Target, the hydrogenase maturation factor HypA from Rhodobacterales: MHEMALAEAVVRIVTDKARSAGAERIVRVRLEIGALAHVEPAALSFAFEAVTPGSPAAGAALEIDRAPGRARCDTCASTVEIDRLGEACPVCGGVGLRVLSGDELRVKDMEVG

Starting design, a 79-residue minibinder: QNPYDKYVEGEAFLKKIGGKTYLFMLLLDKDGNIEVMPPLVIPKKFLEKYPSLFESLDEMSPNQLFRFYKHLQKKIAAQ

Modelled complex:
């Protein structure tokens, strides 16, 4: 995963949203990161602080919420929570879990100043 | 003009010398000037805390490298 590029994308998104709202300063950003997105939260926070200088998000607080991975087992038809791709089904031990959610990053909300 | 977006080329790498790990970085600005950044001694705990960042140095743009260096320098100095 390329956390510097992700952080730049987040800054671009929140800057566009702030501009649309007529705000010049962003004070807080809250993200939701899926457990299956292969993003290290500490690395993303570091990257966010590294890329925000010179932008409306300079000095903004970053909050990261985790969303669990959810998958459907092809063997037993259970819907299960998983922490990484390639796990065996925790119910039946089968392989072939199909991801339903928890593989993306999104901006949940933001606060402007 | 954003002062953090002046570089057009860059190279960075880690090298272990005498039991210490150093980050070396060279940056080329828009005017053709080469900046040799002072090597940073990277504490082992930073290598362990941010492995994906250090593993992606060769994928960072020149301005990402500069921003990474400056923020890393600040975090190390705050130890």
């Amino acid at each position: 995963m390329h956390e510097m590029a992700l952080a730049e994308a987040v800054v671009r998104i929140v800057t566009d949203k702030a501009r649309s709202a007529g705000a010049e300063r962003i004070v807080r950003v809250r993200l939701e990161i899926g457990a299956l997105a292969h993003v290290e939260p500490a690395a993303l926070s570091f990257a966010f602080e590294a890329v925000t200088p010179g932008s409306p998000a300079a000095g903004a607080a970053l909050e990261i919420d985790r969303a669990p991975g959810r998958a459907r087992c092809d063997t037993c038809a259970s819907t299960v929570e998983i922490d990484r791709l390639g796990e065996a089904c925790p119910v039946c031990g089968g392989v072939g879990l199909r991801v339903l959610s928890g593989d993306e990053l999104r901006v949940k909300d933001m606060e402007v100043g | 003009q954003n002062p953090y977006d002046k570089y057009v080329e860059g190279e960075a790498f880690l090298k272990k010398i005498g039991g210490k790990t150093y980050l070396f970085m060279l940056l080329l600005d828009k005017d053709g000037n080469i900046e040799v950044m002072p090597p940073l001694v990277i504490p082992k705990k930073f290598l362990e805390k941010y492995p994906s960042l250090f593993e992606s140095l060769d994928e960072m743009s020149p301005n990402q490298l500069f921003r990474f260096y400056k923020h890393l320098q600040k975090k190390i100095a705050a130890q």

The site lies along two stretches of helix on the target. One carries Glu3, Met4 and Glu8, and the other carries Ala42, Ala43, Phe46, Glu49, Ala50 and Val51. Loops add Met1, His2, Glu40 and Pro53 around the edges. The binder meets this mix of greasy and acidic side chains mainly with its second and third helices.

All the structures and outcomes here come from computation, and none from experiment. Every edit is to the binder, and each trial is compared with the reference, the best design up to that point.

Q: Is predicted binding impaired by Leu53→Trp?

A: Yes, badly. Leu53, in the binder's second helix, nestles against the target's Met4, Ala43 and Phe46. With tryptophan there, the model finds no convincing way to dock the binder. Both side chains are hydrophobic, so the likely problem is size and shape: a rigid double ring may not fit where leucine does. The starting design remains the reference.

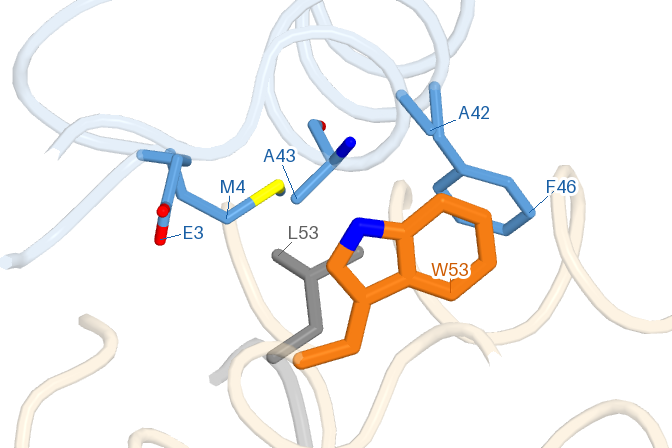
Leu53→Trp overlaid on the earlier pose near the target's Met4, Ala43 and Phe46, with the old side chain gray, the new one orange and target residues blue. Only one of the repeated predictions is pictured each time, with dashes for its possible hydrogen bonds; the discussion ignores those that don't recur across predictions.

Q: Does binding get worse or better with Tyr4→Ser, Lys49→Glu and His71→Gln together?

A: Much worse, the prediction says. In the reference, the binder's Tyr4 reaches from a loop to the target's Pro53, and its Lys49, in the first helix, grazes the target's Glu40 and Ala42. His71, in the third helix, lies against the target's Phe46, Glu49 and Ala50 and hydrogen-bonds to that glutamate. The variant has no reliable pose. Losing the histidine ring from so central a spot may matter, but the edits cannot be separated, and none is kept.

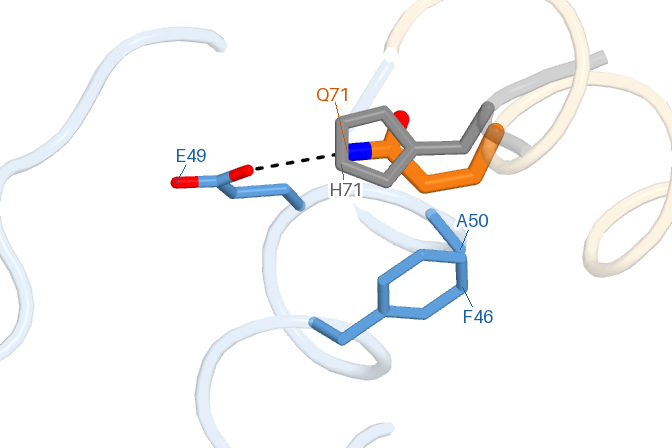
His71→Gln beside the target's Phe46, Glu49 and Ala50.

Q: How is binding affected by Gln1→Trp, Leu14→Thr and His71→Leu?

A: Positively, according to the model. Binder positions 1, in a loop, and 14, in the first strand, make no lasting contact before or after. Leu71 gives up histidine's hydrogen bond but still covers the target's Phe46, Glu49 and Ala50, while the binder's Arg67 gains a hydrogen bond to the backbone of Ala50. A nonpolar side chain plausibly suits this phenylalanine and alanine surface, although the credit belongs to the set. All three edits enter the reference.

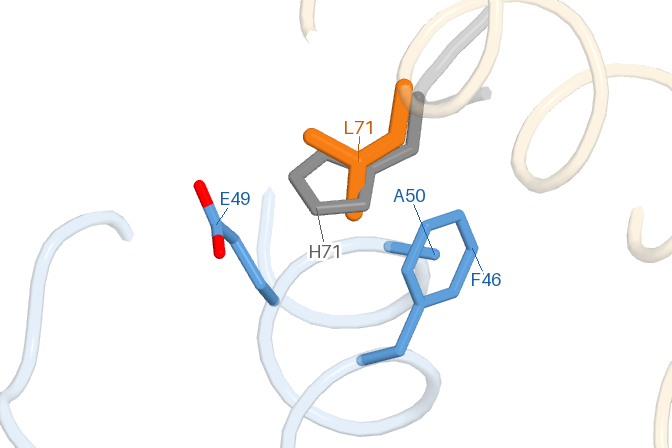
His71→Leu with the target's Phe46, Glu49 and Ala50.

Q: Would Leu26→Lys with Ser56→Asp hurt the binder's grip?

A: No, the pair is predicted to improve it. Position 26, in the binder's second strand, stays out of contact. Ser56, in the second helix, has no steady partner, and the aspartate replacing it sits near the target's Glu3, where like charges would normally repel. The binder's Ser52 gains some packing against the target's Glu40, but the contacts do not really explain the improvement. Both edits carry forward.

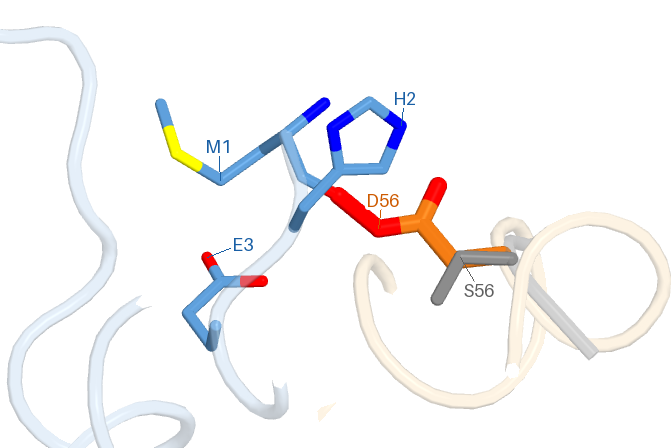
Ser56→Asp near the target's Met1, His2 and Glu3.

Q: Is binding impaired by Leu71→Lys?

A: Yes, severely, in the prediction. Leucine's packing on the target's Phe46, Glu49 and Ala50 gives way to a complex the model cannot place with confidence. Lysine might seem a natural partner for Glu49, but this position also covers nonpolar surface, where shielding a charge from water is probably costly. This lone edit is direct evidence against lysine here, and Leu71 stays.

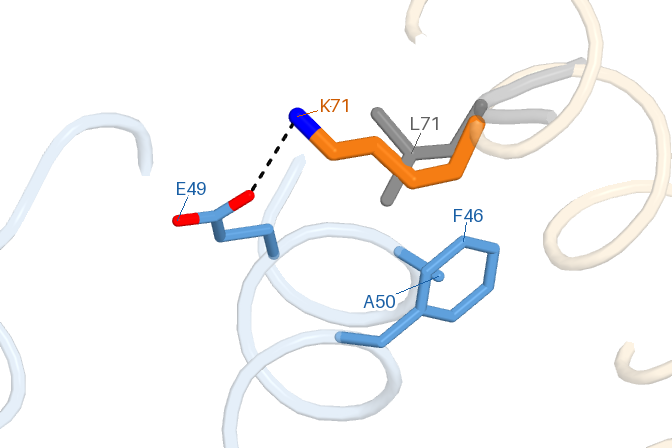
Leu71→Lys next to the target's Phe46, Glu49 and Ala50.

Q: Does binding get better or worse with Leu53→Gln and Arg67→Lys?

A: Far worse, most likely, as no dependable pose is predicted. The binder's Leu53 rests on the target's Ala43 and Phe46, and glutamine brings a polar amide to that greasy spot. Arg67, in the third helix, lies on the target's Ala50 and Val51 and hydrogen-bonds to the backbone of both, and of Pro53. Lysine keeps the charge but lacks the broad guanidinium group that can span several backbone oxygens. Either change could be responsible, and both are dropped.

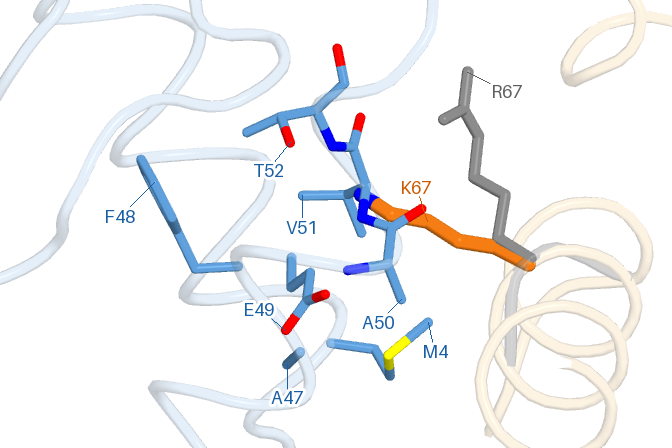
Arg67→Lys overlaid on the earlier pose, with the target's Met4 and the stretch from Ala47 to Thr52.

Q: What does Leu72→Lys do to binding?

A: It sharply weakens predicted binding. Leu72, in the binder's third helix, packs against the target's Phe46, and the lysine variant has no trustworthy docked structure. As at neighboring position 71, the inference is that a charged side chain is a poor cover for this aromatic ring. The reference is unchanged.

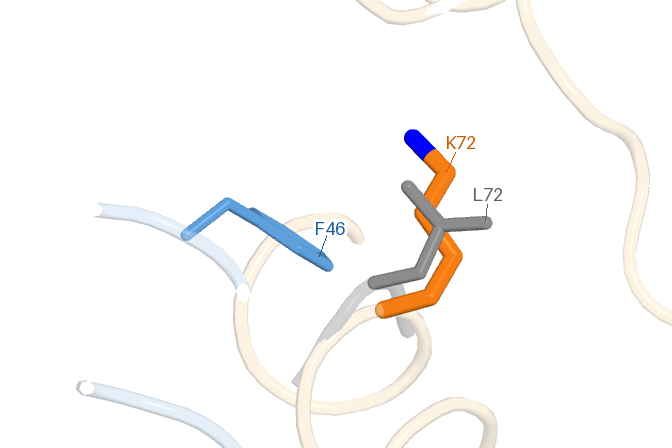
Leu72→Lys beside the target's Phe46.

Q: Would Asp56→Ser with Leu71→Asn loosen the binder's hold?

A: Yes, the model expects weaker binding. Restoring the binder's Ser56 removes the like-charge pairing with the target's Glu3. Asn71 still touches the target's Phe46, Glu49 and Ala50, and adds a hydrogen bond to the backbone of Phe46. Both changes sound helpful, yet together they lose. Asparagine may be a poorer cover than leucine, or Asp56 may contribute in a way the contacts miss. Neither edit is kept.

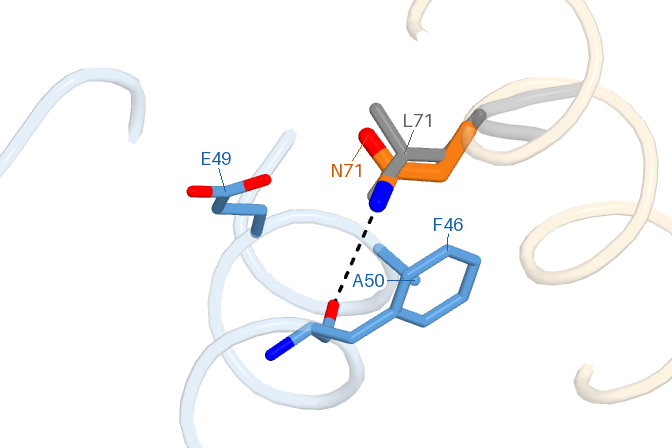
Leu71→Asn with the target's Phe46, Glu49 and Ala50.

Q: Is predicted binding impaired by Tyr50→Phe and Ser52→Asp?

A: Yes, it is. The binder's loop residue Tyr50 packs on the target's Ala42 and Phe46, and phenylalanine keeps Phe46 while trading Ala42 for Ala43. Ser52, in the second helix, hydrogen-bonds to the target's Glu3 and Glu40. Aspartate retains a backbone hydrogen bond to Glu40 but puts a negative charge near both acids in place of a hydroxyl donor. That looks the likelier cause, though it is not tested alone. The reference stands.

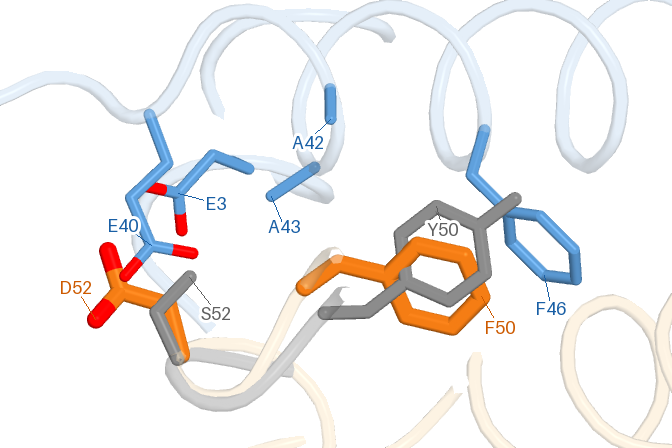
Ser52→Asp and Tyr50→Phe among the target's Glu3, Glu40, Ala42, Ala43 and Phe46.

Q: For Ser52→Glu with Phe68→Ala, is binding worse or better?

A: Far worse, by the model's estimate. The binder's Glu52 touches the target's Met1 and Glu40, but loses serine's hydrogen bonds and brings like charge close to Glu40. In the third helix, Ala68 still reaches the target's Phe46, with only a methyl group where a ring was. The binder's Pro51 also leaves the target's Glu40, and its Leu53 leaves Ala43. Repulsion and thinner packing could both contribute, and the pair is discarded.

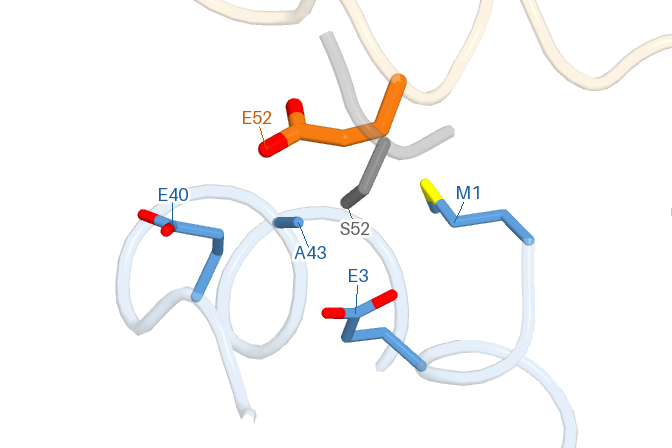
Ser52→Glu near the target's Met1, Glu3, Glu40 and Ala43.

Q: How is binding affected by Lys49→Glu and Phe68→Tyr?

A: Negatively, in the prediction. The binder's Glu49 loses lysine's faint contact with the target's Glu40 and Ala42. Tyr68 keeps the target's Phe46 and also reaches Met1, which picks up contacts with the binder's Leu53, Glu55 and Asp56. Meanwhile, the binder's Tyr50 loses the target's Phe46, Pro51 loses Glu40, and Ser52 loses its hydrogen bond to Glu3. The new contacts at the target's tip apparently do not repay those losses. Neither edit survives.

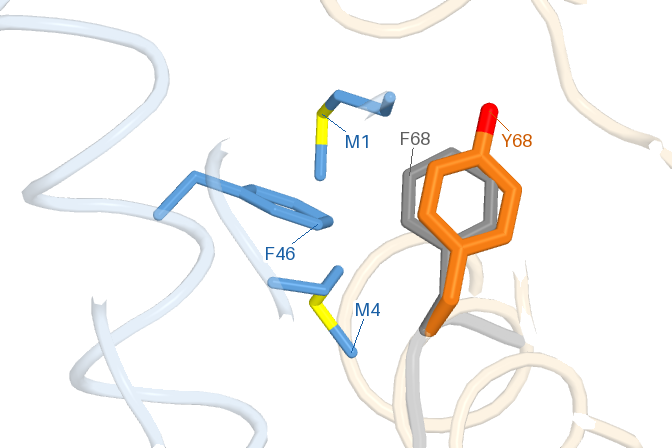
Phe68→Tyr with the target's Met1, Met4 and Phe46.

Q: Would Tyr4→Ser with Ile42→Val hurt the binder's grip?

A: No, it should strengthen it, the model says. Serine gives up tyrosine's contact with the target's Pro53, and the binder's loop position 42 has no steady contact either way. The gain appears at the binder's Trp1, carried along since the third trial, which now settles against the target's Glu8, Val11 and Arg12. Removing the bulky tyrosine may let the binder's N-terminus lie differently. Both edits join the reference.

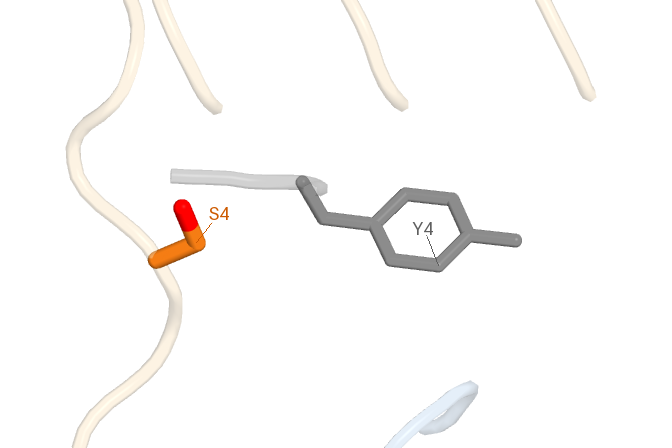
Tyr4→Ser, with the old binder overlaid on the new pose and no target residue near enough to draw.

Q: Is binding impaired by Pro3→Ala, Pro51→Phe and Gln64→Trp?

A: Yes, predicted binding falls a long way. The binder's loop residue Pro3 brushes the target's Glu8 and Arg12, and Pro51, in the second helix, rests on Glu40. Their replacements keep none of this. In the third helix, Trp64 preserves glutamine's packing on the target's Met4 and Glu8 and a hydrogen bond to Glu8, and extends to Ala47, Ala50 and Val51. The target's Met1 gains partners too, but the binder's Trp1 loses the target's Arg12, Thr15 and Ser55. Richer contact in one place may come at the expense of another. All three edits are dropped.

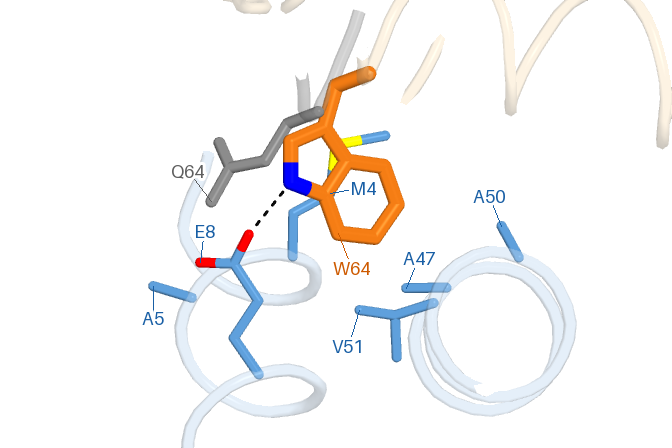
Gln64→Trp among the target's Met4, Glu8, Ala47, Ala50 and Val51.

Q: Does binding get worse or better with Lys15→Glu?

A: Better, the model predicts. Position 15 is in the binder's first strand, and neither side chain makes steady contact with the target. The charge reversal might affect the binder's own fold, but the contacts offer no explanation. Glu15 becomes part of the reference.

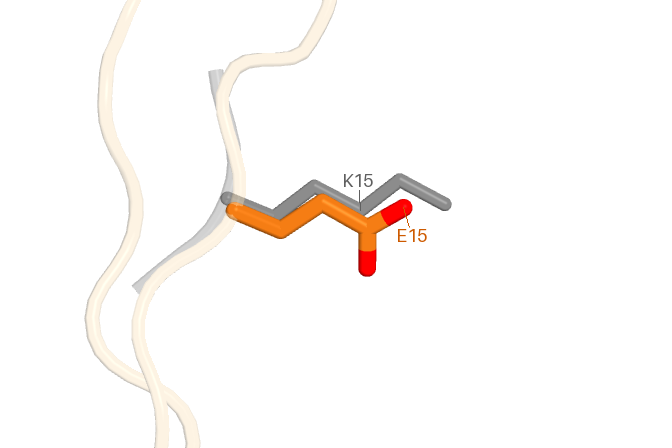
Lys15→Glu, with no target residue close enough to be shown.

Q: How do Lys49→Glu and Phe66→Tyr affect predicted binding?

A: They don't, really. The binder's Lys49 packs on the target's Ala42, while glutamate only skims Ala42 and Glu40. Position 66, in the third helix, has no steady contact with either ring. This suggests that Lys49→Glu is tolerable, and that the two earlier setbacks containing it owe more to its companions, although the background has changed since. With no gain, the reference stays.

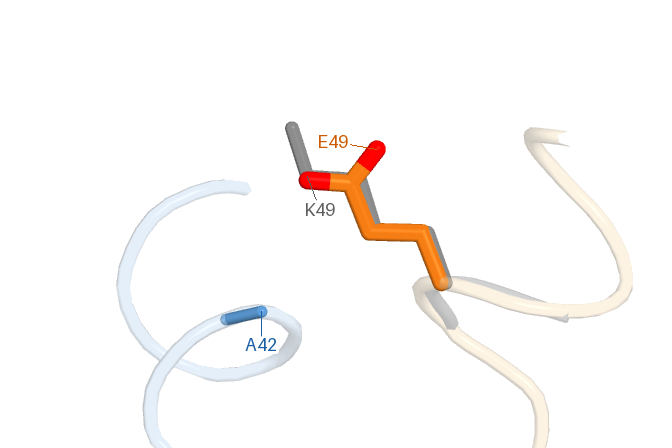
Lys49→Glu beside the target's Ala42.

Q: Would Trp1→Glu with Gln64→Trp weaken the binder's hold?

A: Yes, greatly, according to the prediction. The binder's Trp1 spreads across the target's Glu8, Val11, Arg12, Thr15 and Ser55, and glutamate holds on to none of them. Trp64 packs on the target's Met1, Met4, Ala47, Ala50 and Val51, but this time has no hydrogen bond to Glu8. The binder's Ser52 also loses packing and a backbone hydrogen bond with the target's Glu40. Both variants containing Trp64 fare badly, though neither isolates it. The edits are not kept.

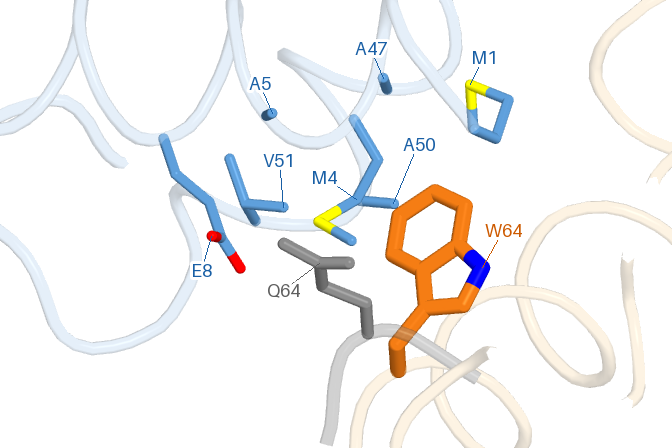
Gln64→Trp with the target's Met1, Met4, Glu8, Ala47, Ala50 and Val51.

The best design overall is the reference reached with Lys15→Glu. It carries Gln1→Trp, Tyr4→Ser, Leu14→Thr, Lys15→Glu, Leu26→Lys, Ile42→Val, Ser56→Asp and His71→Leu, and is predicted to bind far better than the start, with a confidently modelled interface.

Final design: WNPSDKYVEGEAFTEKIGGKTYLFMKLLDKDGNIEVMPPLVVPKKFLEKYPSLFEDLDEMSPNQLFRFYKLLQKKIAAQ

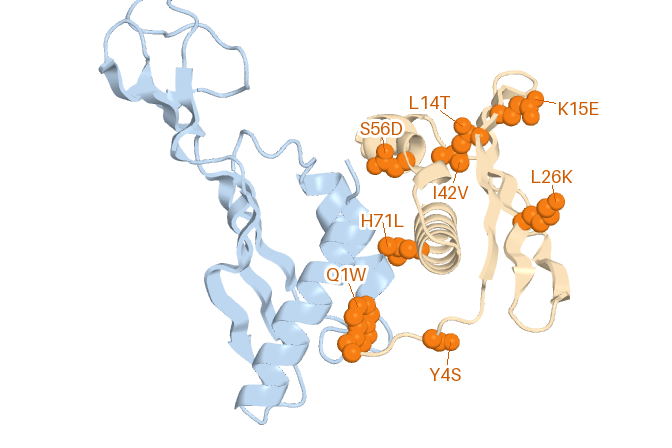
The whole final complex, with the target pale blue, the binder pale orange and side chains that differ from the start as orange spheres.

So what does this target want? Above all, the predictions favor a fitted nonpolar cover for its Phe46, supplied by the binder's Tyr50, Leu53, Phe68, Leu71 and Leu72, with Lys75 at the rim forming a salt bridge to the target's Glu49. The clearest things to avoid, each tested alone, are tryptophan at binder position 53 and lysine at 71 or 72.

Around that core, the evidence comes from combined edits and is less certain. The predictions favor a small hydroxyl donor at binder position 52 for the target's Glu3 and Glu40, and disfavor an acid there, even though Asp56 is tolerated near Glu3. They favor keeping the binder's Arg67 for the target backbone at Ala50, Val51 and Pro53, and glutamine over tryptophan at binder position 64 for the target's Met4 and Glu8. They also favor the binder's Trp1, accompanied by a small residue at position 4, lying across the target's Val11 and Arg12. Extra contacts alone are a poor guide, since the variants that gain them at the target's Met1 all lose others and are predicted to bind less well.